# Reshaping a minibinder against CcmA

The target was the cell shape determination protein CcmA from Bacteroidota.

Target sequence: MAKQNTRTFGETPDQAINILGEGTLIKGDISASSDIRIDGQLVGNLEAKGRVVIGPKGKIDGKVKCNNVEIAGFIKGKVYVDELLNMKASAKIEGDIVAGKLAVEPGATFTGTCAMGAASAPAKEDAKEKTLYNEKN

Starting minibinder sequence: SSIRRFRLGFDEDGVLIIDEDILARFLDEIEDEGEDDIEIEIIIDPEEYARRRGRRPEGPQTFRFRLTYEERLALRRLRRRRRQ

Computed backbone of the complex, before any changes:
């Protein structure tokens, strides 16, 4: 094959692609300096400096922070994306999204709130103090 | 505290795009909102959804954006610069 066909058979895996395979469950935090694909289940936090791909059977319960994400599976929690959050037709997201741009295919579902802007690493606002004295007025 | 609802359809590529330009355009349709946070709820057109998918969605698909006063100022500033 010519060198220009870098995505064909015989392509080297040196590009450090991280994959959480189907059937694997991780409880904890994942920090990746490059791209990562999730086809299994994560209960915890995912932070990647590159692109994240959540396959159709991938599931995350927790926080996701990355530059770009393509979602075909399920995320429950908070998603912080610096640039593009791309929801494929099978995607389901429950929780809060912060992204620079949302792209949504027909079929994707979302429940929760959205915000536009840079995904900030700092903690959210102090929500717990707001809920402690919710009175009638 | 106020919620403003807008319907948004899919583009010719069959994708719904929500970015700062779309939000800024919706802000142009909202008159004096003061300095309180505003929620913009974008509703996917269910008829267009059914037309493109051939199926009914599980329920209304909405995207809610909470915009602070500062964020609204930033969006308007960005839109003004792009229109020059």

All structures and binding outcomes here were computed predictions, not measurements.

## 1. D19→Q and E20→M

The first candidate carried D19→Q and E20→M, and its predicted binding was far weaker. In the starting binder, loop residue D19 lay against target K101, while E20, in the first helix, grazed target M116. Afterwards the binder could not be placed reliably. Losing negative charge near a lysine may have hurt, but the two effects could not be separated. The start remained the working design.

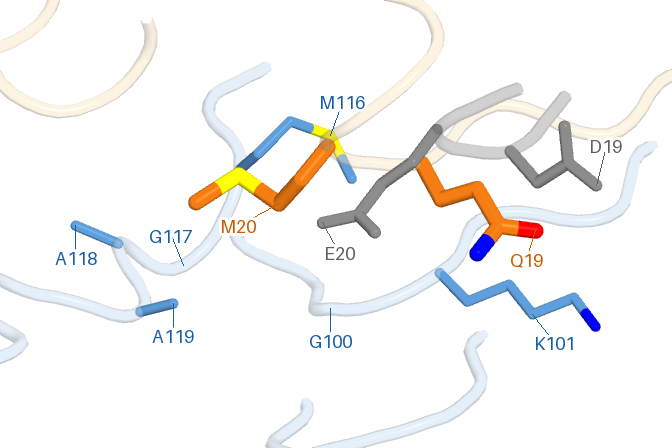
D19→Q and E20→M near target K101 and M116, with old side chains in gray, new ones in orange and target residues in blue. Only one of the repeated predictions is pictured each time, with dashes for its possible hydrogen bonds; a bond that most other predictions lack is treated as absent in the text.

## 2. V15→N and F63→V

With V15→N and F63→V, computed binding went down sharply. Binder V15 had touched target A103 and V104 from a loop, and binder F63, on the fourth strand, had covered target M87, V104, F110 and C114. No dependable complex emerged. One hydrophobic side chain had turned polar and another had shrunk, so either could have been responsible. Neither substitution was kept.

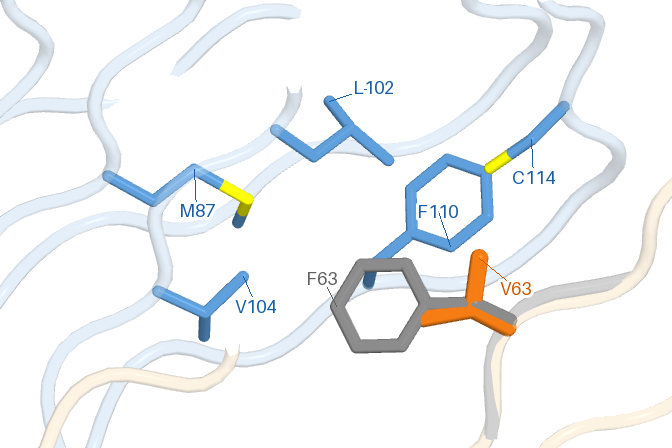
F63→V among target M87, L102, V104, F110 and C114.

## 3. L23→M and T68→P

The candidate with L23→M and T68→P was predicted to bind better and became the working design. In the first helix, L23 had rested on target M116, and the longer methionine reached target C114 as well. On the fourth strand, T68 had lacked a steady partner, whereas proline met target T113.

The binder also shifted. Its F65 gained target F110, its R66 gained a backbone hydrogen bond and packing with target G112, and its R53 lost its packing against target P106. Closer strand pairing was a plausible benefit, though neither substitution could claim it alone.

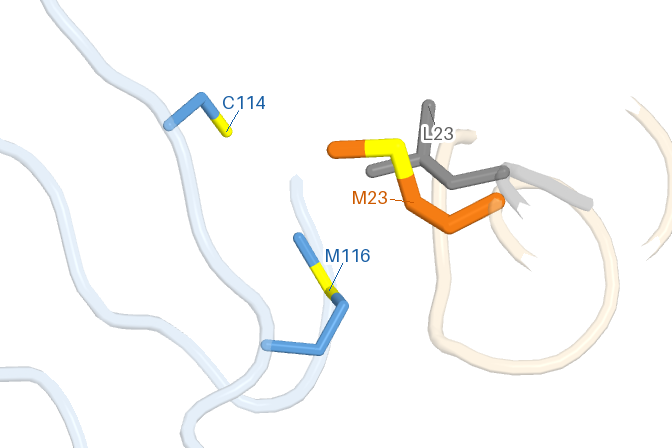
L23→M beside target C114 and M116.

## 4. F63→V and R66→L

Next came F63→V and R66→L, and the modelled interaction got much weaker. Binder F63 had been nestled among target M87, L102, V104 and F110. Binder R66 had formed backbone hydrogen bonds with target G112 and C114 and lain against T113. The candidate had no trustworthy placement and was dropped. Valine may have been too small for that hydrophobic patch, but again it came with a second change.

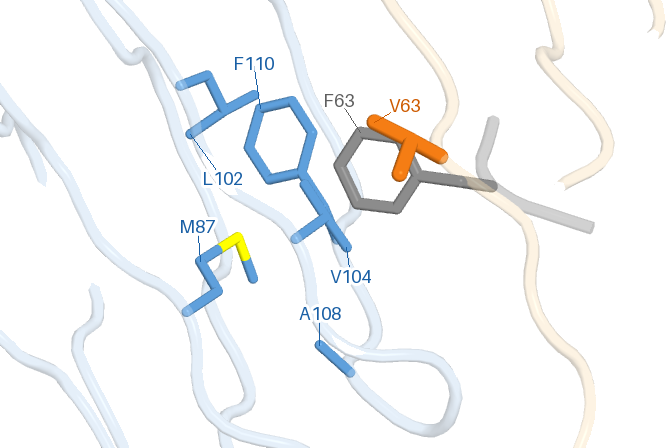
F63→V facing target M87, L102, V104, A108 and F110.

## 5. D19→F and R66→Q

Combining D19→F with R66→Q made predicted binding far weaker, so the working design stood. Binder D19 had only brushed target G100, K101 and M116, while R66 had paired with the target's strand. The new contacts were too uncertain to read. Glutamine can make the same backbone hydrogen bonds as arginine, so the cost might have come from the lost arginine side chain, the bulky ring at 19, or both.

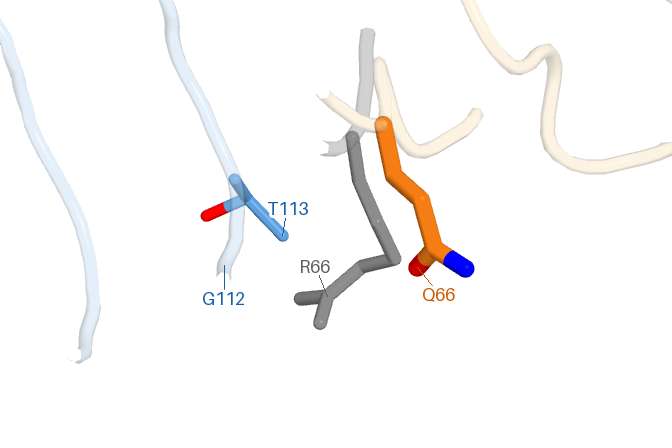
R66→Q next to target G112 and T113.

## 6. V15→N and F63→I

A candidate bearing V15→N and F63→I was predicted to bind far worse and was set aside. Both original residues had touched target V104 and its nonpolar neighbours, and no convincing arrangement replaced those contacts. Asparagine at 15 had now appeared in two large losses, suggesting that a polar amide suited that surface poorly. The share due to isoleucine could not be told from this pair.

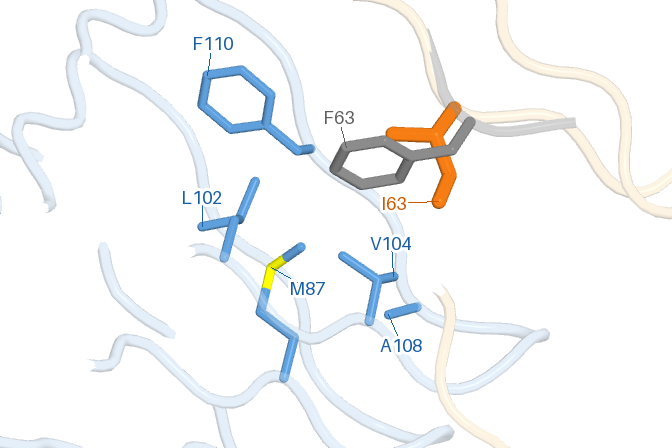
F63→I with target M87, L102, V104, A108 and F110.

## 7. A74→S and L75→F

Computed binding went down with A74→S and L75→F, both in the third helix. Binder A74 had touched target A118 and A119, but serine held no lasting contact. Binder L75 had touched target A118, and phenylalanine met M116 instead. As the binder moved, its E20 and E71 lost their contacts with target M116, including a hydrogen bond from E71. The larger ring may have displaced them. The pair was discarded.

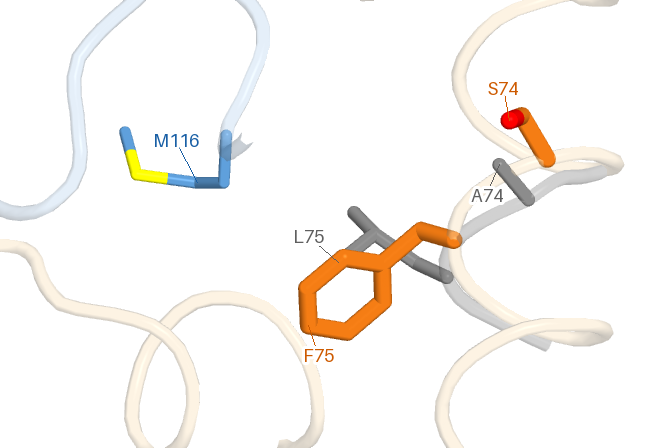
A74→S and L75→F, shown with target M116.

## 8. R66→Q and R77→N

With R66→Q and R77→N, the modelled interaction got weaker, and neither was retained. Binder R66 had lain along target G112 and T113, whereas R77, in the third helix, had no regular partner. The candidate's position on the target was uncertain. Suspicion fell more naturally on the interface arginine, although asparagine also tends to destabilize helices.

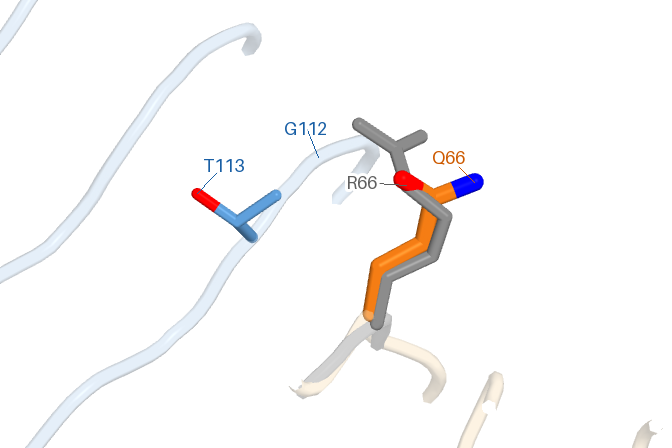
R66→Q alongside target G112 and T113.

## 9. I44→M and P46→Q

Predicted binding was stronger with I44→M and P46→Q, and both entered the working design. On the third strand, I44 had scarcely reached target P106, while methionine settled against it. Loop position 46 stayed off the interface. The binder shifted, bringing its P57 onto target P106 and costing its E71 some contacts with target M116, A118 and A119. Methionine's reach toward the nonpolar proline ring offered one explanation, and a more flexible loop at 46 offered another.

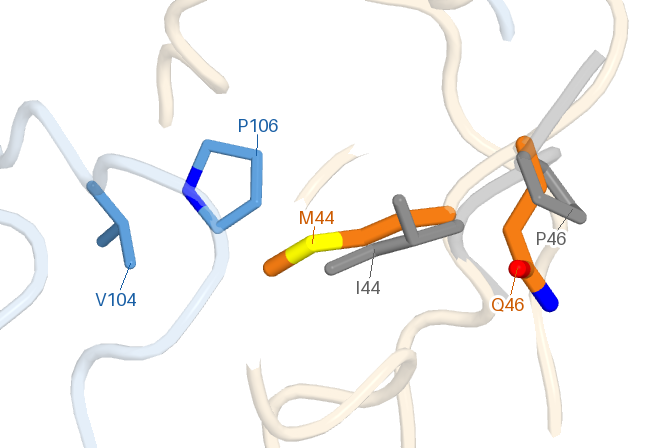
I44→M and P46→Q, with target V104 and P106.

## 10. D19→S and R79→A

The pairing of D19→S and R79→A was predicted to bind worse and went no further. Binder D19 had skimmed target G100, K101 and M116, and serine still skimmed the last two. Position 79, in the third helix, had no stable contact either way. In the shifted complex, binder L75 gained target M116, while R66 lost its packing with target G112. Removing a negative charge near target K101 again accompanied a loss, though the faint contacts made this a tentative explanation.

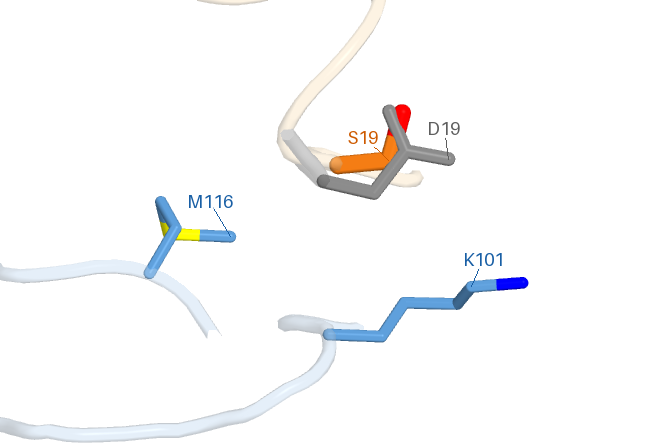
D19→S near target K101 and M116.

## 11. I17→D and E48→K

After I17→D and E48→K, computed binding went down steeply, leaving the working design unchanged. Binder I17, on the second strand, had leaned on target K101 and A103, while E48, in the second helix, had no consistent contact. No reliable complex was obtained. Aspartate might seem a good partner for lysine, but it removes hydrophobic surface and fits strands poorly, which made it the likelier cause.

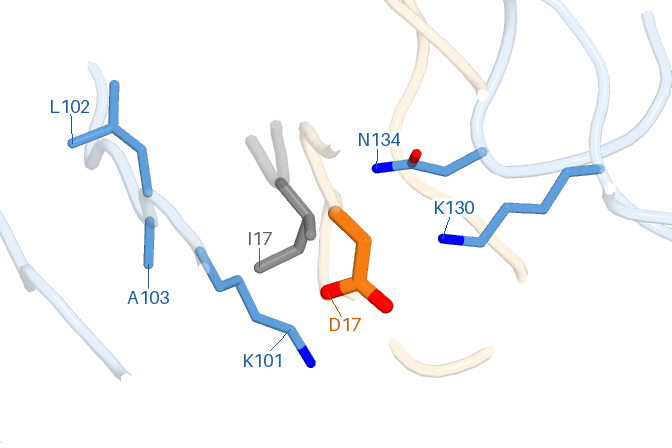
I17→D with target residues including K101, L102 and A103.

## 12. Y49→F and R82→K

The substitutions Y49→F and R82→K gave weaker predicted binding and were not carried forward. In the second helix, Y49 had rested against target P106. Phenylalanine did not hold that contact, and the binder shifted. Position 82, in the third helix, engaged the target in neither form. The tyrosine hydroxyl may have helped position the ring, although this was not tested alone.

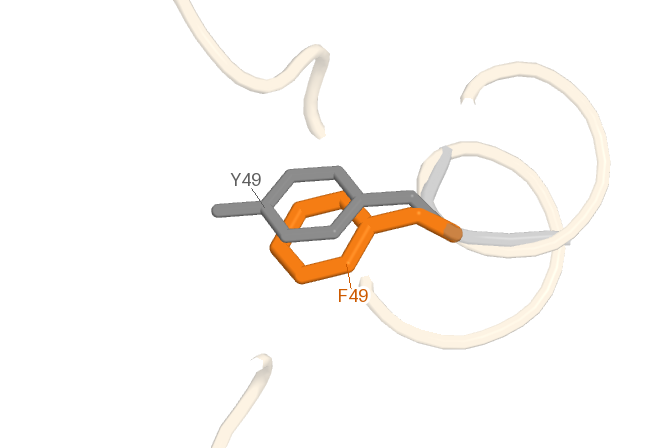
Y49→F, with no target residue close enough to be drawn.

## 13. M23→L and R66→S

The modelled interaction got weaker with M23→L and R66→S, so methionine and arginine stayed. Both residues at binder position 23 touched target M116. Serine at 66 preserved the backbone hydrogen bonds to target G112 and C114 and the contact with T113, but lost the packing against G112. The binder moved, and its A74 gained target A119. Keeping the strand pairing was apparently not enough, and either shorter side chain could have mattered.

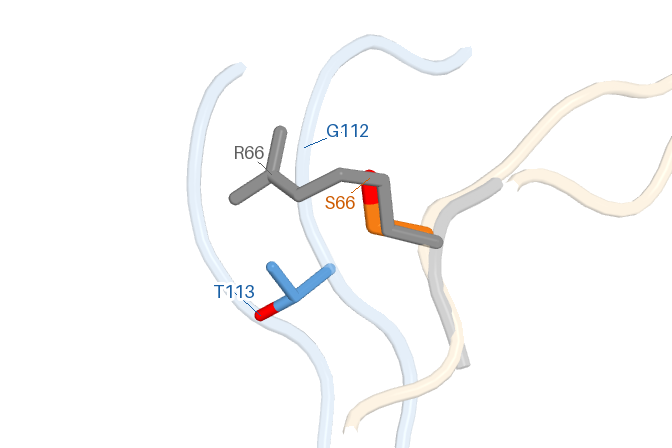
R66→S beside target G112 and T113.

## 14. E39→P and R52→V

With E39→P and R52→V, computed binding went up, and this candidate became the working design. Neither position 39, on the third strand, nor 52, in the second helix, held a steady target contact before or after. The only gain was between binder A74 and target A119, so the contacts did little to explain the result.

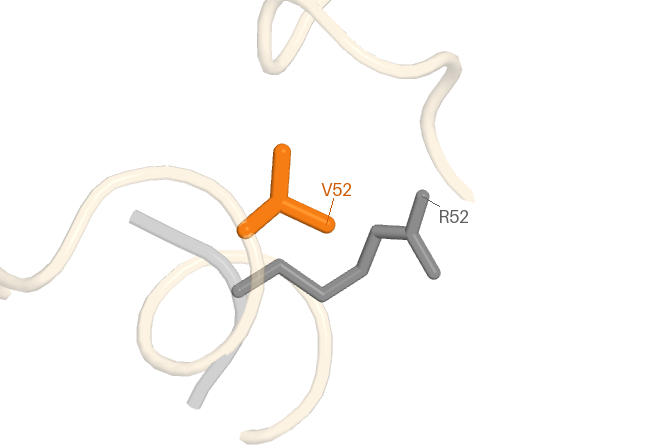
R52→V, with no target residue near enough to appear.

## 15. F10→L, A24→L, Q61→S and F63→I

The candidate combining F10→L, A24→L, Q61→S and F63→I was predicted to bind better, and all four were adopted. At loop position 10, leucine only grazed target P106, where phenylalanine had made fuller contact. Positions 24, in the first helix, and 61, on the fourth strand, remained without steady partners. Isoleucine at 63 kept target M87, V104 and F110 but gave up L102.

These thinner contacts did not explain the gain. They did show that position 63 could do without an aromatic ring here, pointing to V15→N as the likelier problem in candidate 6.

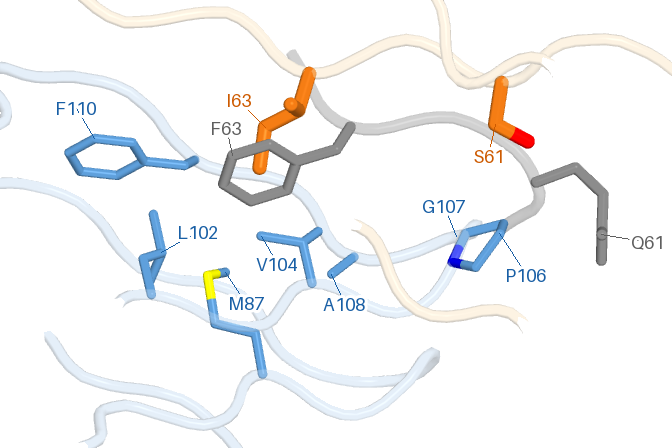
F63→I and Q61→S, with target residues including M87, L102, V104 and F110.

## 16. I63→W and R77→H

Predicted binding stayed about the same with I63→W and R77→H, and neither was taken up. Tryptophan retained target M87, V104 and F110 and added L102. Histidine lay against target D126 and hydrogen-bonded to it, where arginine had made only glancing contact. The hydrophobic patch seemed to accept a much larger side chain, but the extra contacts brought no net advantage.

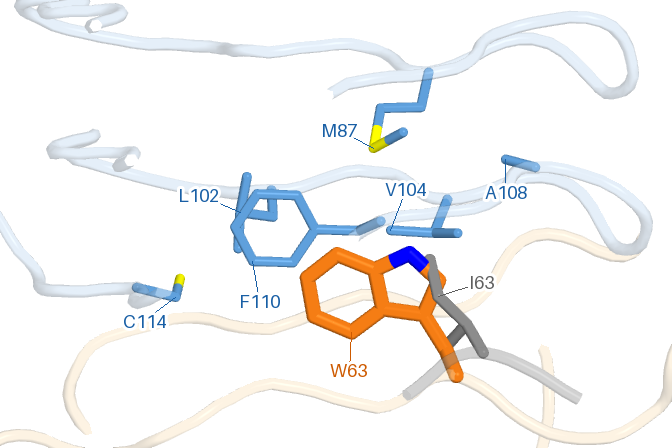
I63→W among target M87, L102, V104, A108, F110 and C114.

## 17. E12→D and E71→H

Introducing E12→D and E71→H left computed binding essentially level, and the working design stood. Loop position 12 stayed out of steady contact. In the third helix, E71 had touched target A115 and hydrogen-bonded to the backbone of target M116. Histidine did both and also leaned on M116, suggesting that a negative charge was not essential there.

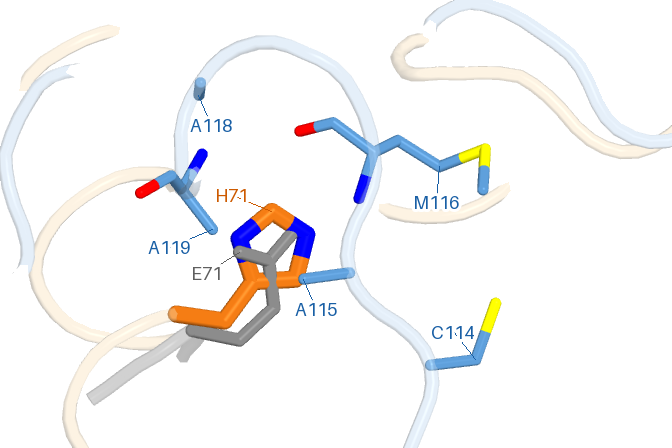
E71→H near target C114, A115, M116, A118 and A119.

## 18. D37→E and E71→D

With D37→E and E71→D, the modelled interaction hardly changed, and the pair was not kept. On the third strand, either acid at 37 just brushed target T113. The shorter aspartate at 71 still touched target A115 but lost the hydrogen bond to M116, so that bond appeared dispensable.

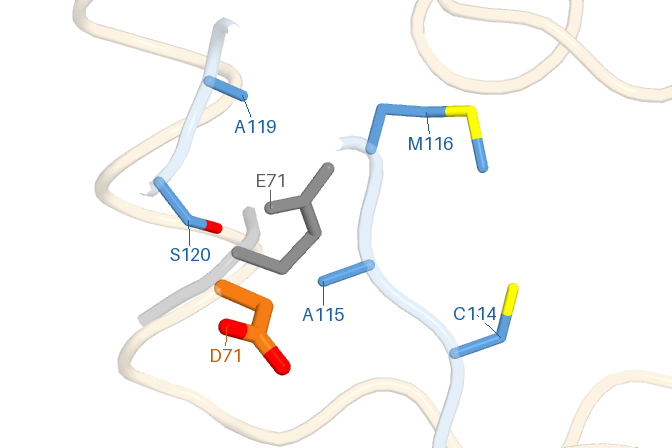
E71→D near target C114, A115, M116, A119 and S120.

## The resulting design and what the target asked of it

The best design overall was candidate 15, predicted to bind far better than the start. It carried F10→L, L23→M, A24→L, E39→P, I44→M, P46→Q, R52→V, Q61→S, F63→I and T68→P.

Final sequence: SSIRRFRLGLDEDGVLIIDEDIMLRFLDEIEDEGEDDIPIEIIMDQEEYARVRGRRPEGPSTIRFRLPYEERLALRRLRRRRRQ

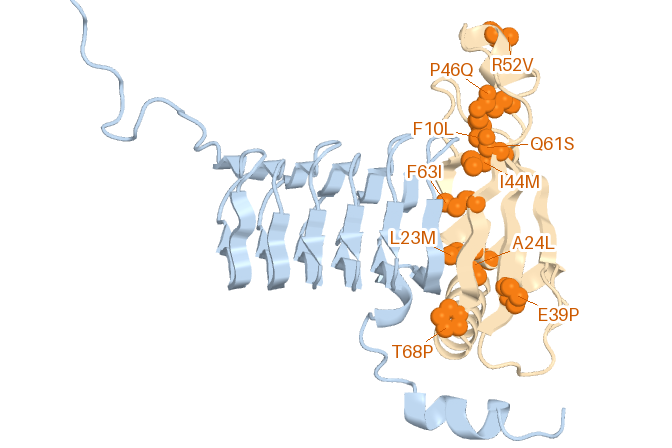
The whole final complex, with the target in pale blue, the binder in pale orange and side chains that differ from the start as orange spheres.

The predictions favored a binder that paired its backbone with two target strands. Binder L16 and I18 hydrogen-bonded to target V104 and L102, respectively, and binder R66 to target G112 and C114.

Around those pairings, they favored nonpolar side chains. Binder V15 and I17 flanked target A103, and binder F65 covered target F110 and C114. Position 63 accepted phenylalanine, isoleucine or tryptophan against target M87, V104 and F110. Methionine at 23 reached target C114 and M116, methionine at 44 reached target V104 and P106, and proline at 68 met target T113, though each arrived with another substitution. Position 71 was permissive.

The predictions argued against polar residues at binder positions 15 and 17, valine at 63, replacing D19 or R66, and the pairs A74→S with L75→F and Y49→F with R82→K. All of these cautions came from combined changes. Overall, the modelled target favored intact strand pairing surrounded by well-fitted hydrophobic side chains, with the binder's aspartate at 19 and arginine at 66 left in place.